The target is a DUF1697 domain-containing protein from Tenacibaculum.

Target sequence: MKTYIILLRGINVSGKNKLPMVALRKLLETLGFENISTYIQSGNIALSASMAKEEIATTIADGIRNSFAYEVPVFVYSVEEWKDLIQRSPFRDKEEKQQYFTFLSQNITMSEMEGFAKNDTFLIIEDVVYVNVIDGYGNSKLSTLFFENKLNVKATTRNFNTTIKLLELATNINE

Starting nanobody, numbered sequentially along the chain: QVQLQESGGGLVQPGGSLRLSCAASGTIRSLSNMGWYRQAPGKERELVASIHRVGLTIYAESVEGRFTISRDNVKNTLYLQMNSLKPEDTAMYYCRDRLDDSWGQGTQVTVSS

Backbone model:
Amino acid sequence: MKTYIILLRGINVSGKNKLPMVALRKLLETLGFENISTYIQSGNIALSASMAKEEIATTIADGIRNSFAYEVPVFVYSVEEWKDLIQRSPFRDKEEKQQYFTFLSQNITMSEMEGFAKNDTFLIIEDVVYVNVIDGYGNSKLSTLFFENKLNVKATTRNFNTTIKLLELATNINE
Amino acid sequence: QVQLQESGGGLVQPGGSLRLSCAASGTIRSLSNMGWYRQAPGKERELVASIHRVGLTIYAESVEGRFTISRDNVKNTLYLQMNSLKPEDTAMYYCRDRLDDSWGQGTQVTVSS
């Protein structure tokens, strides 16, 4: 069995796609996942699975569709991939509260630099947009929706603190 | 409140090594989110390396492979092992507790060519 970090897009947002964490964990157990931990209600999951990584995303998406009638994009990372994407951030020298990670449903082979969002900057490496915001994320044009429209993909965003919390959860699974 | 005191700086030749120490006197499990920063004359202070409570380490690109951050929770001491030093590593080096946003006074590292 391997440990994975799972992100769900757009659950428990503005009264839509309501999915209690108790019900989510129960569904994941029914699907055959083990050592399930969640962090807050926005779909931050650490778990153990024996199936292939590609099958994990499909299995969870189908399970949510069959049990709740929601279409929820699912993002799957191994612990090693998760460590690597944090460590290679081009903004890793910036304050943690300024750093955001927008995860993309597919890899992007080009990067775009500053010039579109005043003091805020971004850089795309593979399937992650790294975002550095100066005056708070809520004031930035560099939103999840901005990148979804710009890149024609599905995306979900987490702050630096959440990425570390997920690593903590995944690390604790190895008891 | 955490008090931080750096030591171990000095003058060294290019290619040499130094080990910086940061002694912490803190109330709680200090050292859980710590970093080394540096500031060269005329430049802004920049992250060199950080370490989190799960042992994740993050390095600036310019020092990766040459510097190693570590901690000793028994001695409440943070370390920066600096190898293969270059003239561009010349700076004042600061220890920071990133949870409390507390800084040490700094220790000078000078790599003379």

Every structure and binding outcome here is a prediction, with no measured affinity behind it.

The first mutant, N33R + H52F + V54I, scores about level with the starting design. In the binder's CDR1, Asn33 only grazes target Glu96, whereas arginine forms a salt bridge with it and a hydrogen bond to target Asn161. In CDR2, Phe52 gives up histidine's hydrogen bond to Glu96 but packs against it and the target's Phe160 and Ile164. Ile54 meets target Leu167 and Glu168 as valine did, while binder Leu56 loses touch with target Lys83. Gains and losses may cancel, and the starting design remains the incumbent.

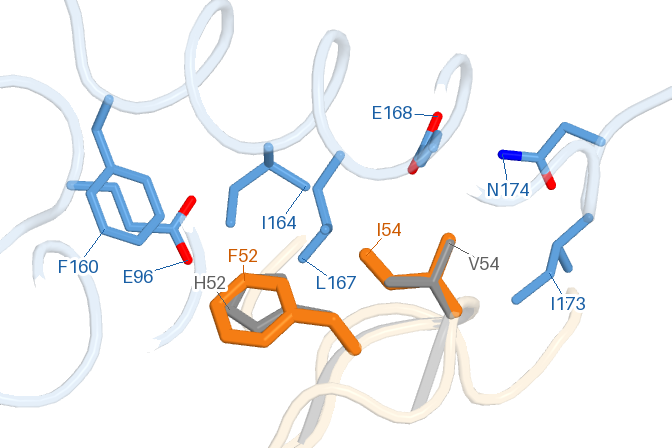
V54I and H52F near target Glu96, Phe160, Ile164 and Leu167, with old side chains in gray, new ones in orange and target residues in blue. These views use one predicted model apiece and draw its polar contacts as dashes; the text goes by what most predictions agree on, which may be fewer bonds.

With L56F + I58T + R96K, computed binding goes down sharply. In the incumbent's CDR2, Leu56 lies against target Lys83, Gln87 and Leu167, and Ile58 against target Arg92 and Phe160. Its CDR3 Arg96 pairs with target Glu95. The mutant cannot be placed reliably, so its contacts are unknown, but a bulkier ring at 56, less hydrophobic surface at 58 or the altered charged group at 96 could each hurt.

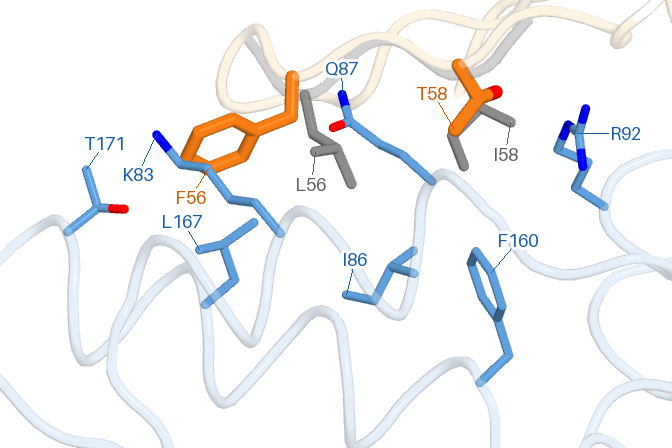
L56F and I58T laid onto the earlier pose, near target Gln87, Arg92, Phe160 and Leu167.

L56S + I58A + Y59L scores far below the incumbent. Serine and alanine remove much of the nonpolar surface that CDR2 presents to target Leu167 and Phe160, a plausible reason why no convincing complex emerges. Binder Tyr59 bonds to target Arg92 through the backbone, which leucine could in principle preserve.

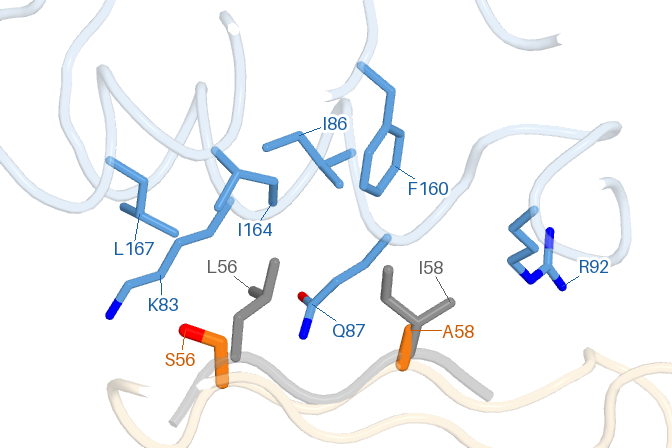
L56S and I58A laid onto the earlier pose, near target Lys83, Gln87, Phe160 and Leu167.

Computed binding goes down steeply for N33F + L56K + R98K. Lys56 would bring a positive charge beside target Lys83 and the nonpolar Leu167. Phe33 offers no charge to target Glu96, and Lys98 may not reproduce the packing and salt bridge that CDR3 Arg98 makes there. With the pose uncertain, these possibilities cannot be separated.

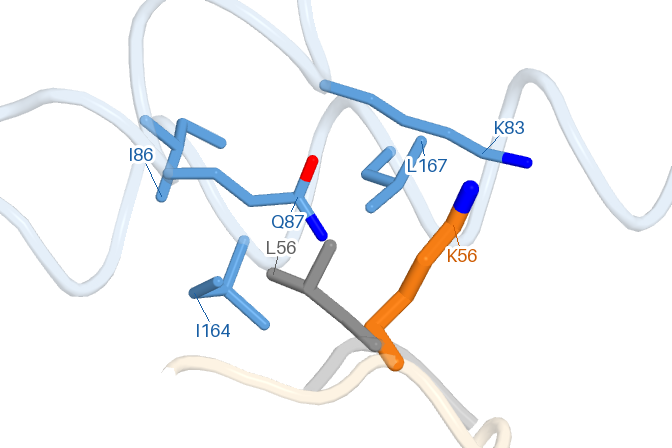
L56K laid onto the earlier pose, near target Lys83, Gln87 and Leu167.

H52S alone scores far below the incumbent. Binder His52 both hydrogen-bonds to target Glu96 and rests against target Phe160; serine is probably too short for either job, and the mutant has no dependable pose. Since phenylalanine was tolerated in the first mutant, the ring seems to matter more than the hydrogen bond.

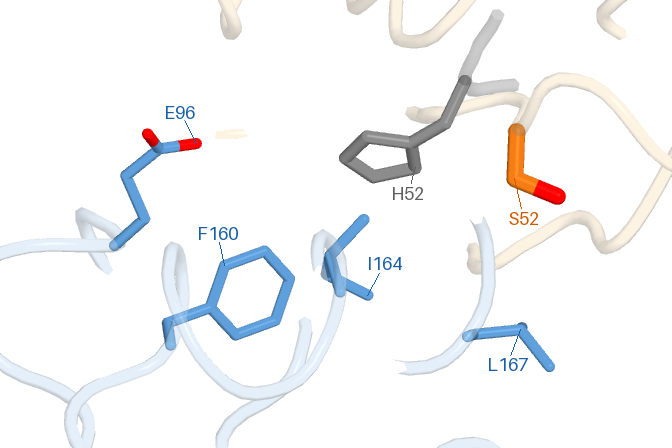
H52S near target Glu96, Phe160 and Ile164.

For the single substitution L56W, computed binding goes down by a wide margin. Leucine sits among target Lys83, Gln87 and Leu167, and with tryptophan the binder no longer settles into a clear position. Hydrophobicity is evidently not enough: the broad, rigid indole probably fits this helical surface poorly.

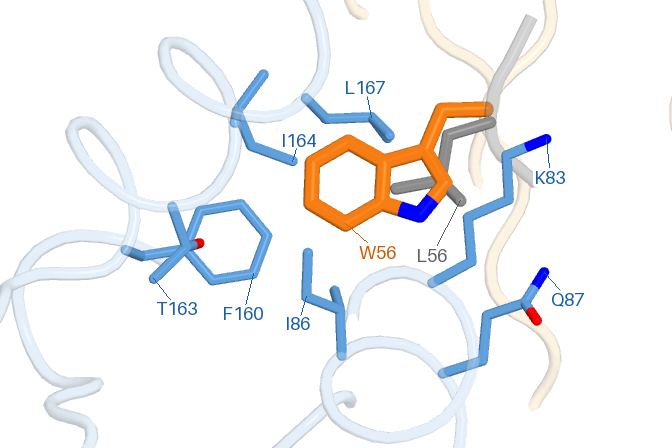
L56W laid onto the earlier pose, near target Lys83, Ile86, Gln87 and Leu167.

T57N scores below the incumbent. Binder Thr57 makes a backbone hydrogen bond to target Gln87, which asparagine could also make, so the contacts do not explain the drop or the uncertain pose. Threonine's branched side chain may help hold CDR2 in shape.

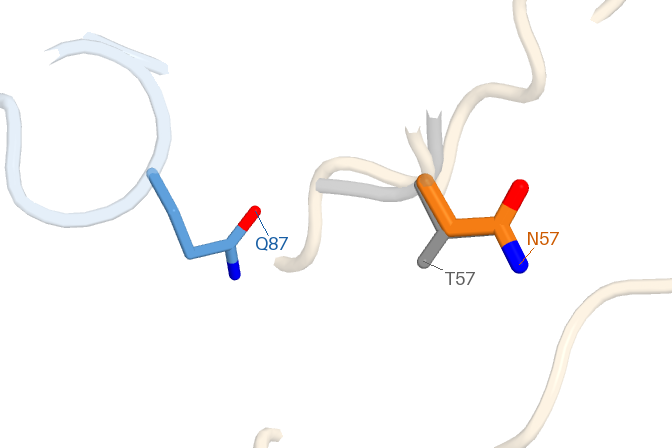
T57N beside target Gln87.

Under N33K + H52N + Y59E, computed binding goes down heavily. Lys33 might have paired with target Glu96, and Glu59 with target Arg92, but there is no trustworthy pose to support either idea. Asn52 removes the ring that lies on target Phe160, making it a suspect in light of H52S.

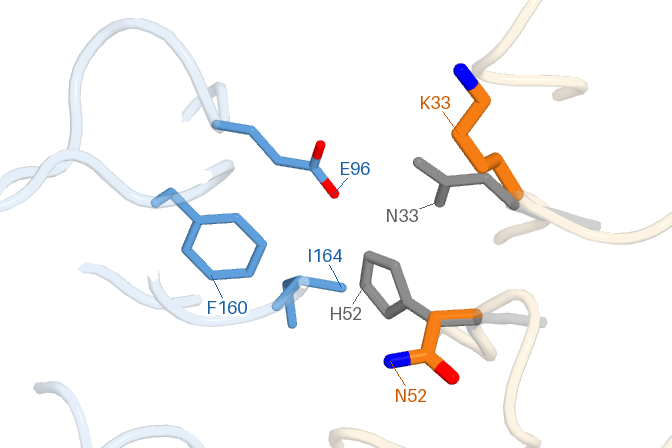
N33K and H52N laid onto the earlier pose, near target Glu96, Phe160 and Ile164.

I58L + Y59W + R98I scores below the incumbent. Leucine reshapes the side chain facing target Arg92 and Phe160, tryptophan adds bulk next to the backbone bond with Arg92, and isoleucine cannot keep binder Arg98's salt bridge to target Glu96. The new arrangement is unresolved, and no substitution can be singled out.

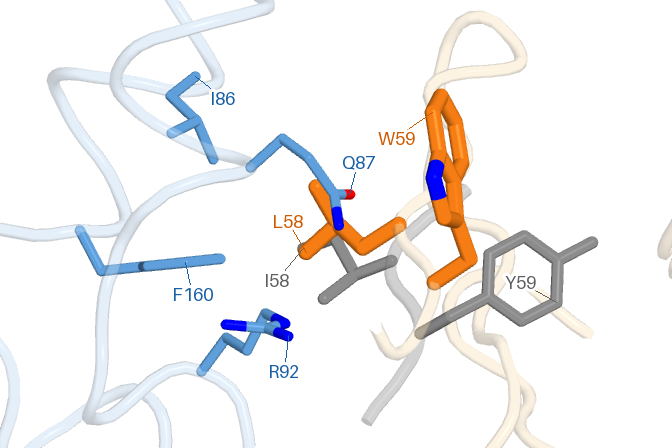
I58L and Y59W near target Ile86, Gln87, Arg92 and Phe160.

L56V + T57S + R98K lands far below the incumbent in computed binding. Each substitution is conservative, yet together they leave no credible binding mode. Valine may fall short of target Lys83 and Leu167, serine may loosen the backbone that meets target Gln87, and lysine lacks the flat guanidinium group that Arg98 offers target Glu96.

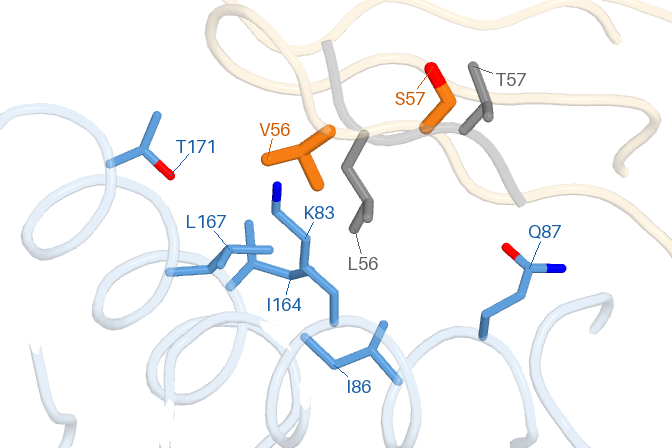
L56V and T57S near target Lys83, Gln87 and Leu167.

With S32R + N33R + H52F, computed binding goes up, and this mutant becomes the incumbent. In CDR1, Ser32 had no stable partner, while Arg32 reaches the target's terminal Glu175 and Arg33 forms a salt bridge with target Glu96. Phe52 trades histidine's hydrogen bond for packing across target Phe160 and Ile164, and binder Arg53 and Val54 now touch target Ile173. Positive charges facing glutamates and a ring on a hydrophobic patch both make chemical sense. The first mutant shared N33R + H52F without gaining, which points to adding Arg32, keeping Val54, or both.

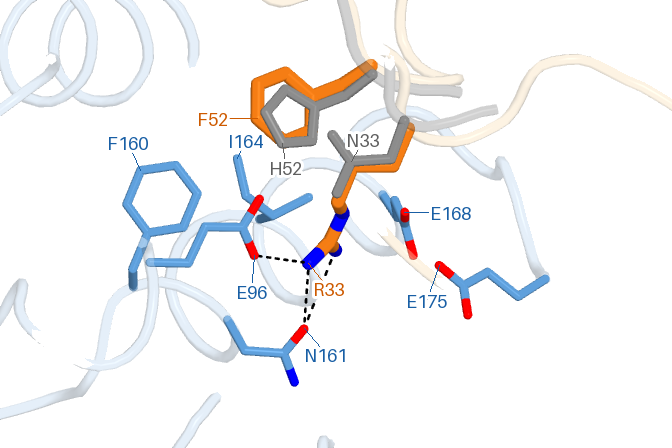
H52F and N33R near target Glu96, Phe160, Ile164 and Glu168.

R33Q + L56Q + T57D scores far below the new incumbent. Gln33 cannot form the salt bridge with target Glu96. Gln56 puts a polar amide where leucine meets target Lys83, Ile86, Gln87 and Leu167, and Asp57 adds a charge at the backbone link to Gln87. Any of these could account for the loss of a defined pose.

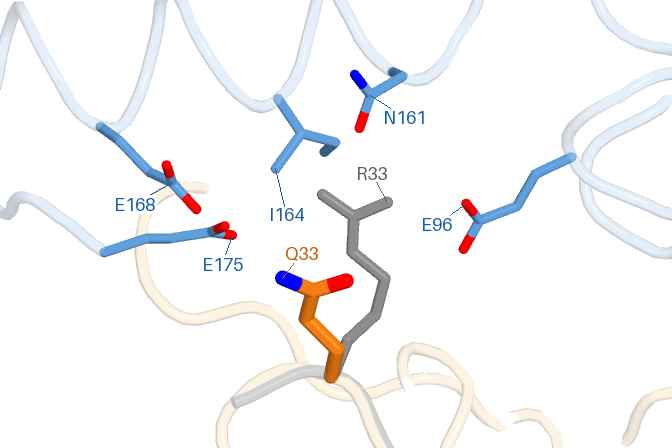
R33Q laid onto the earlier pose, near target Glu96, Asn161 and Glu168.

Computed binding goes down a long way with F52Q + L56V + T57S. Glutamine takes the aromatic ring off target Phe160 and Ile164, and the mutant's placement is unreliable. L56V + T57S also appeared in an earlier large drop, so the missing ring need not be the only cause.

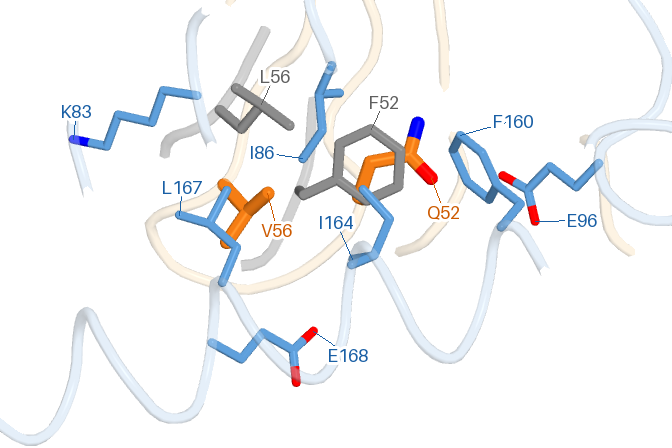
L56V and F52Q near target Ile86, Phe160, Ile164 and Leu167.

I58L on its own scores above the incumbent and replaces it. Isoleucine lay against target Arg92 and Phe160; leucine keeps Phe160 and exchanges Arg92 for target Ile86 and Gln87. The two side chains are isomers, so the likely advantage is shape, with leucine branching farther from the backbone and reaching the nonpolar Ile86. The earlier drop with I58L + Y59W + R98I therefore probably came from the other substitutions, although the background differed.

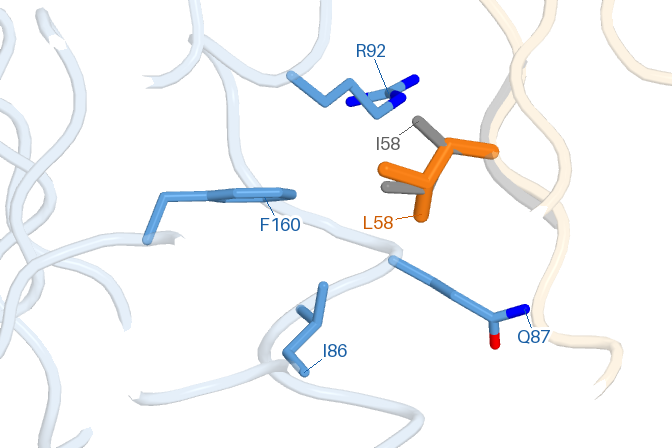
I58L among target Ile86, Gln87, Arg92 and Phe160.

For F52V + T57Y + R98Y, computed binding goes down severely, and the binder's position becomes uncertain. Valine is hydrophobic but probably too small to span target Phe160 and Ile164. Tyr57 crowds a large ring into the stretch that bonds to target Gln87, and Tyr98 forfeits a salt bridge to target Glu96. Their separate effects are unknown.

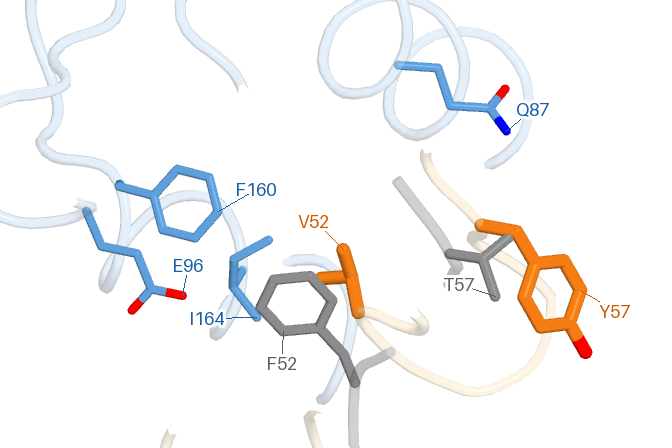
F52V and T57Y near target Gln87, Phe160 and Ile164.

M34L + V54I + R98F scores above the incumbent, and all three substitutions are carried forward. CDR1 position 34 has no lasting target contact as either methionine or leucine. Ile54 keeps valine's packing on target Leu167 and Glu168 but loses Ile173. Phe98 only brushes target Glu96, so Arg98's salt bridge proves dispensable here, perhaps because binder Arg33 already serves that glutamate. Meanwhile binder Arg32 gains a salt bridge to target Glu168. That may contribute, but the contacts do not show which substitution is responsible.

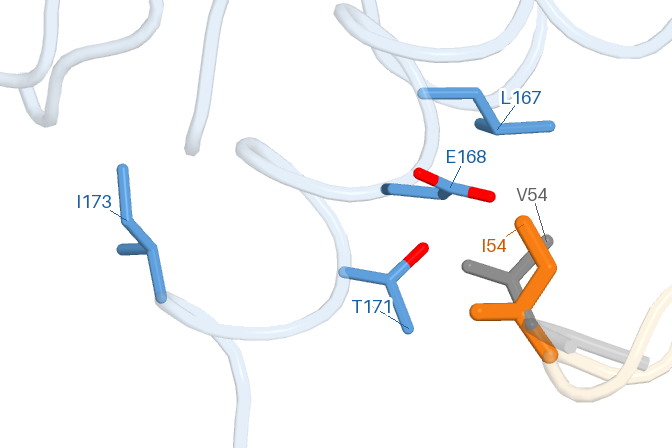
V54I near target Leu167, Glu168, Thr171 and Ile173.

R32K + L56Q + R96Q sends computed binding far down. The incumbent's Arg32 engages both Glu168 and Asn161 of the target, which lysine's single amino group may not manage. Gln96 removes the charge that pairs with target Glu95, and Gln56 again puts a polar group beside target Leu167. No well-supported pose is available to tell these apart.

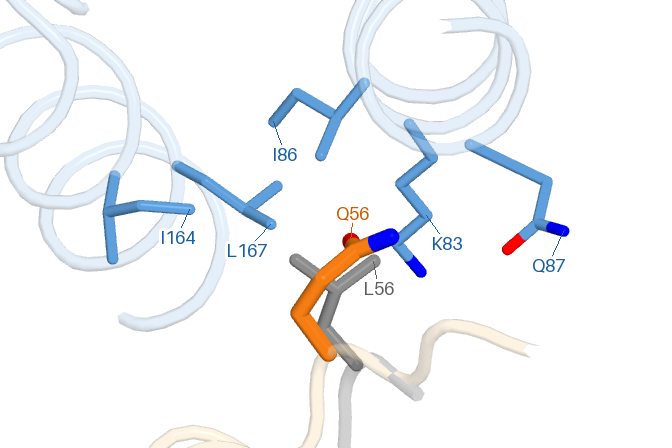
L56Q near target Lys83, Ile86, Gln87 and Leu167.

L56G + L58Y + F98L scores far below the incumbent and cannot be positioned with confidence. Glycine removes the side chain that covers target Leu167, while tyrosine may be too large for leucine's place among target Ile86, Gln87 and Phe160. Phe98 has so little contact that the two CDR2 substitutions are the likelier causes.

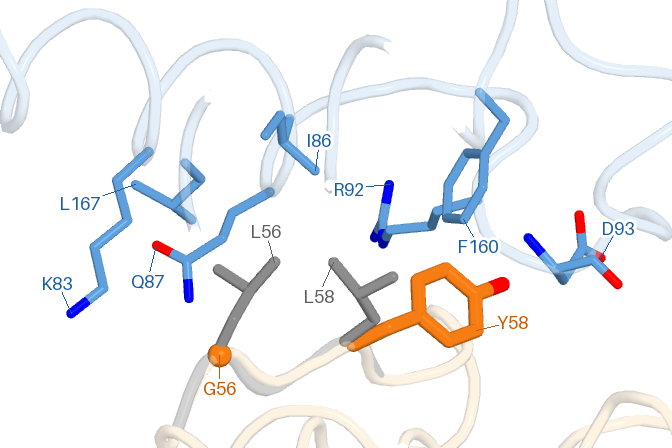
L56G and L58Y laid onto the earlier pose, near target Ile86, Gln87, Phe160 and Leu167.

The best design overall carries S32R + N33R + M34L + H52F + V54I + I58L + R98F. Its computed binding is far above that of the starting design, and its interface is predicted with confidence.

Final nanobody: QVQLQESGGGLVQPGGSLRLSCAASGTIRSLRRLGWYRQAPGKERELVASIFRIGLTLYAESVEGRFTISRDNVKNTLYLQMNSLKPEDTAMYYCRDFLDDSWGQGTQVTVSS

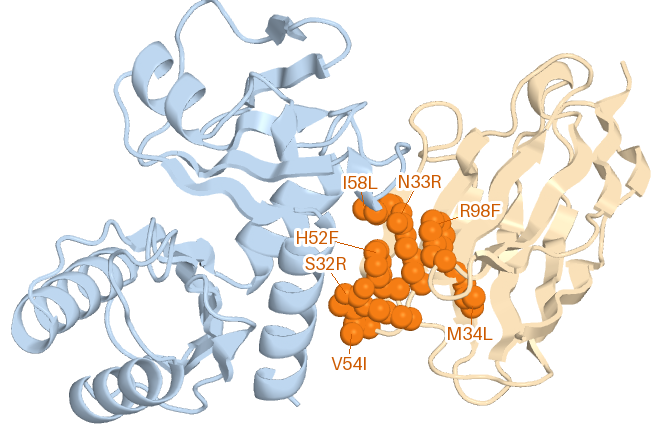
The final complex, with the target in pale blue, the binder in pale orange and side chains that differ from the start as orange spheres.

Against this target, the predictions favor a closely fitted hydrophobic CDR2 bordered by charged partners. Binder position 52 wants a ring, with phenylalanine covering target Phe160 and Ile164. Position 54 accepts valine or isoleucine against target Leu167 and Glu168. Leucine suits position 56, beside target Lys83, Gln87 and Leu167, and also position 58, where it reaches target Ile86 and Phe160. Thr57 and Tyr59 are best retained, with their backbone bonds to target Gln87 and Arg92.

Around this core, the favored design has arginines at binder positions 32, 33 and 96, facing target Glu168, Glu96 and Glu95 respectively; with these present, position 98 need not be charged. The framework also takes part: Tyr37 hydrogen-bonds to target Glu95, Leu47 rests on target Asp93, and Glu64 pairs with target Arg92.

The predictions argue against removing the ring at 52, changing Thr57, or replacing Leu56 with anything smaller, bulkier or more polar. That evidence is firmest for H52S, T57N and L56W, which were tested alone; the rest comes from combined substitutions.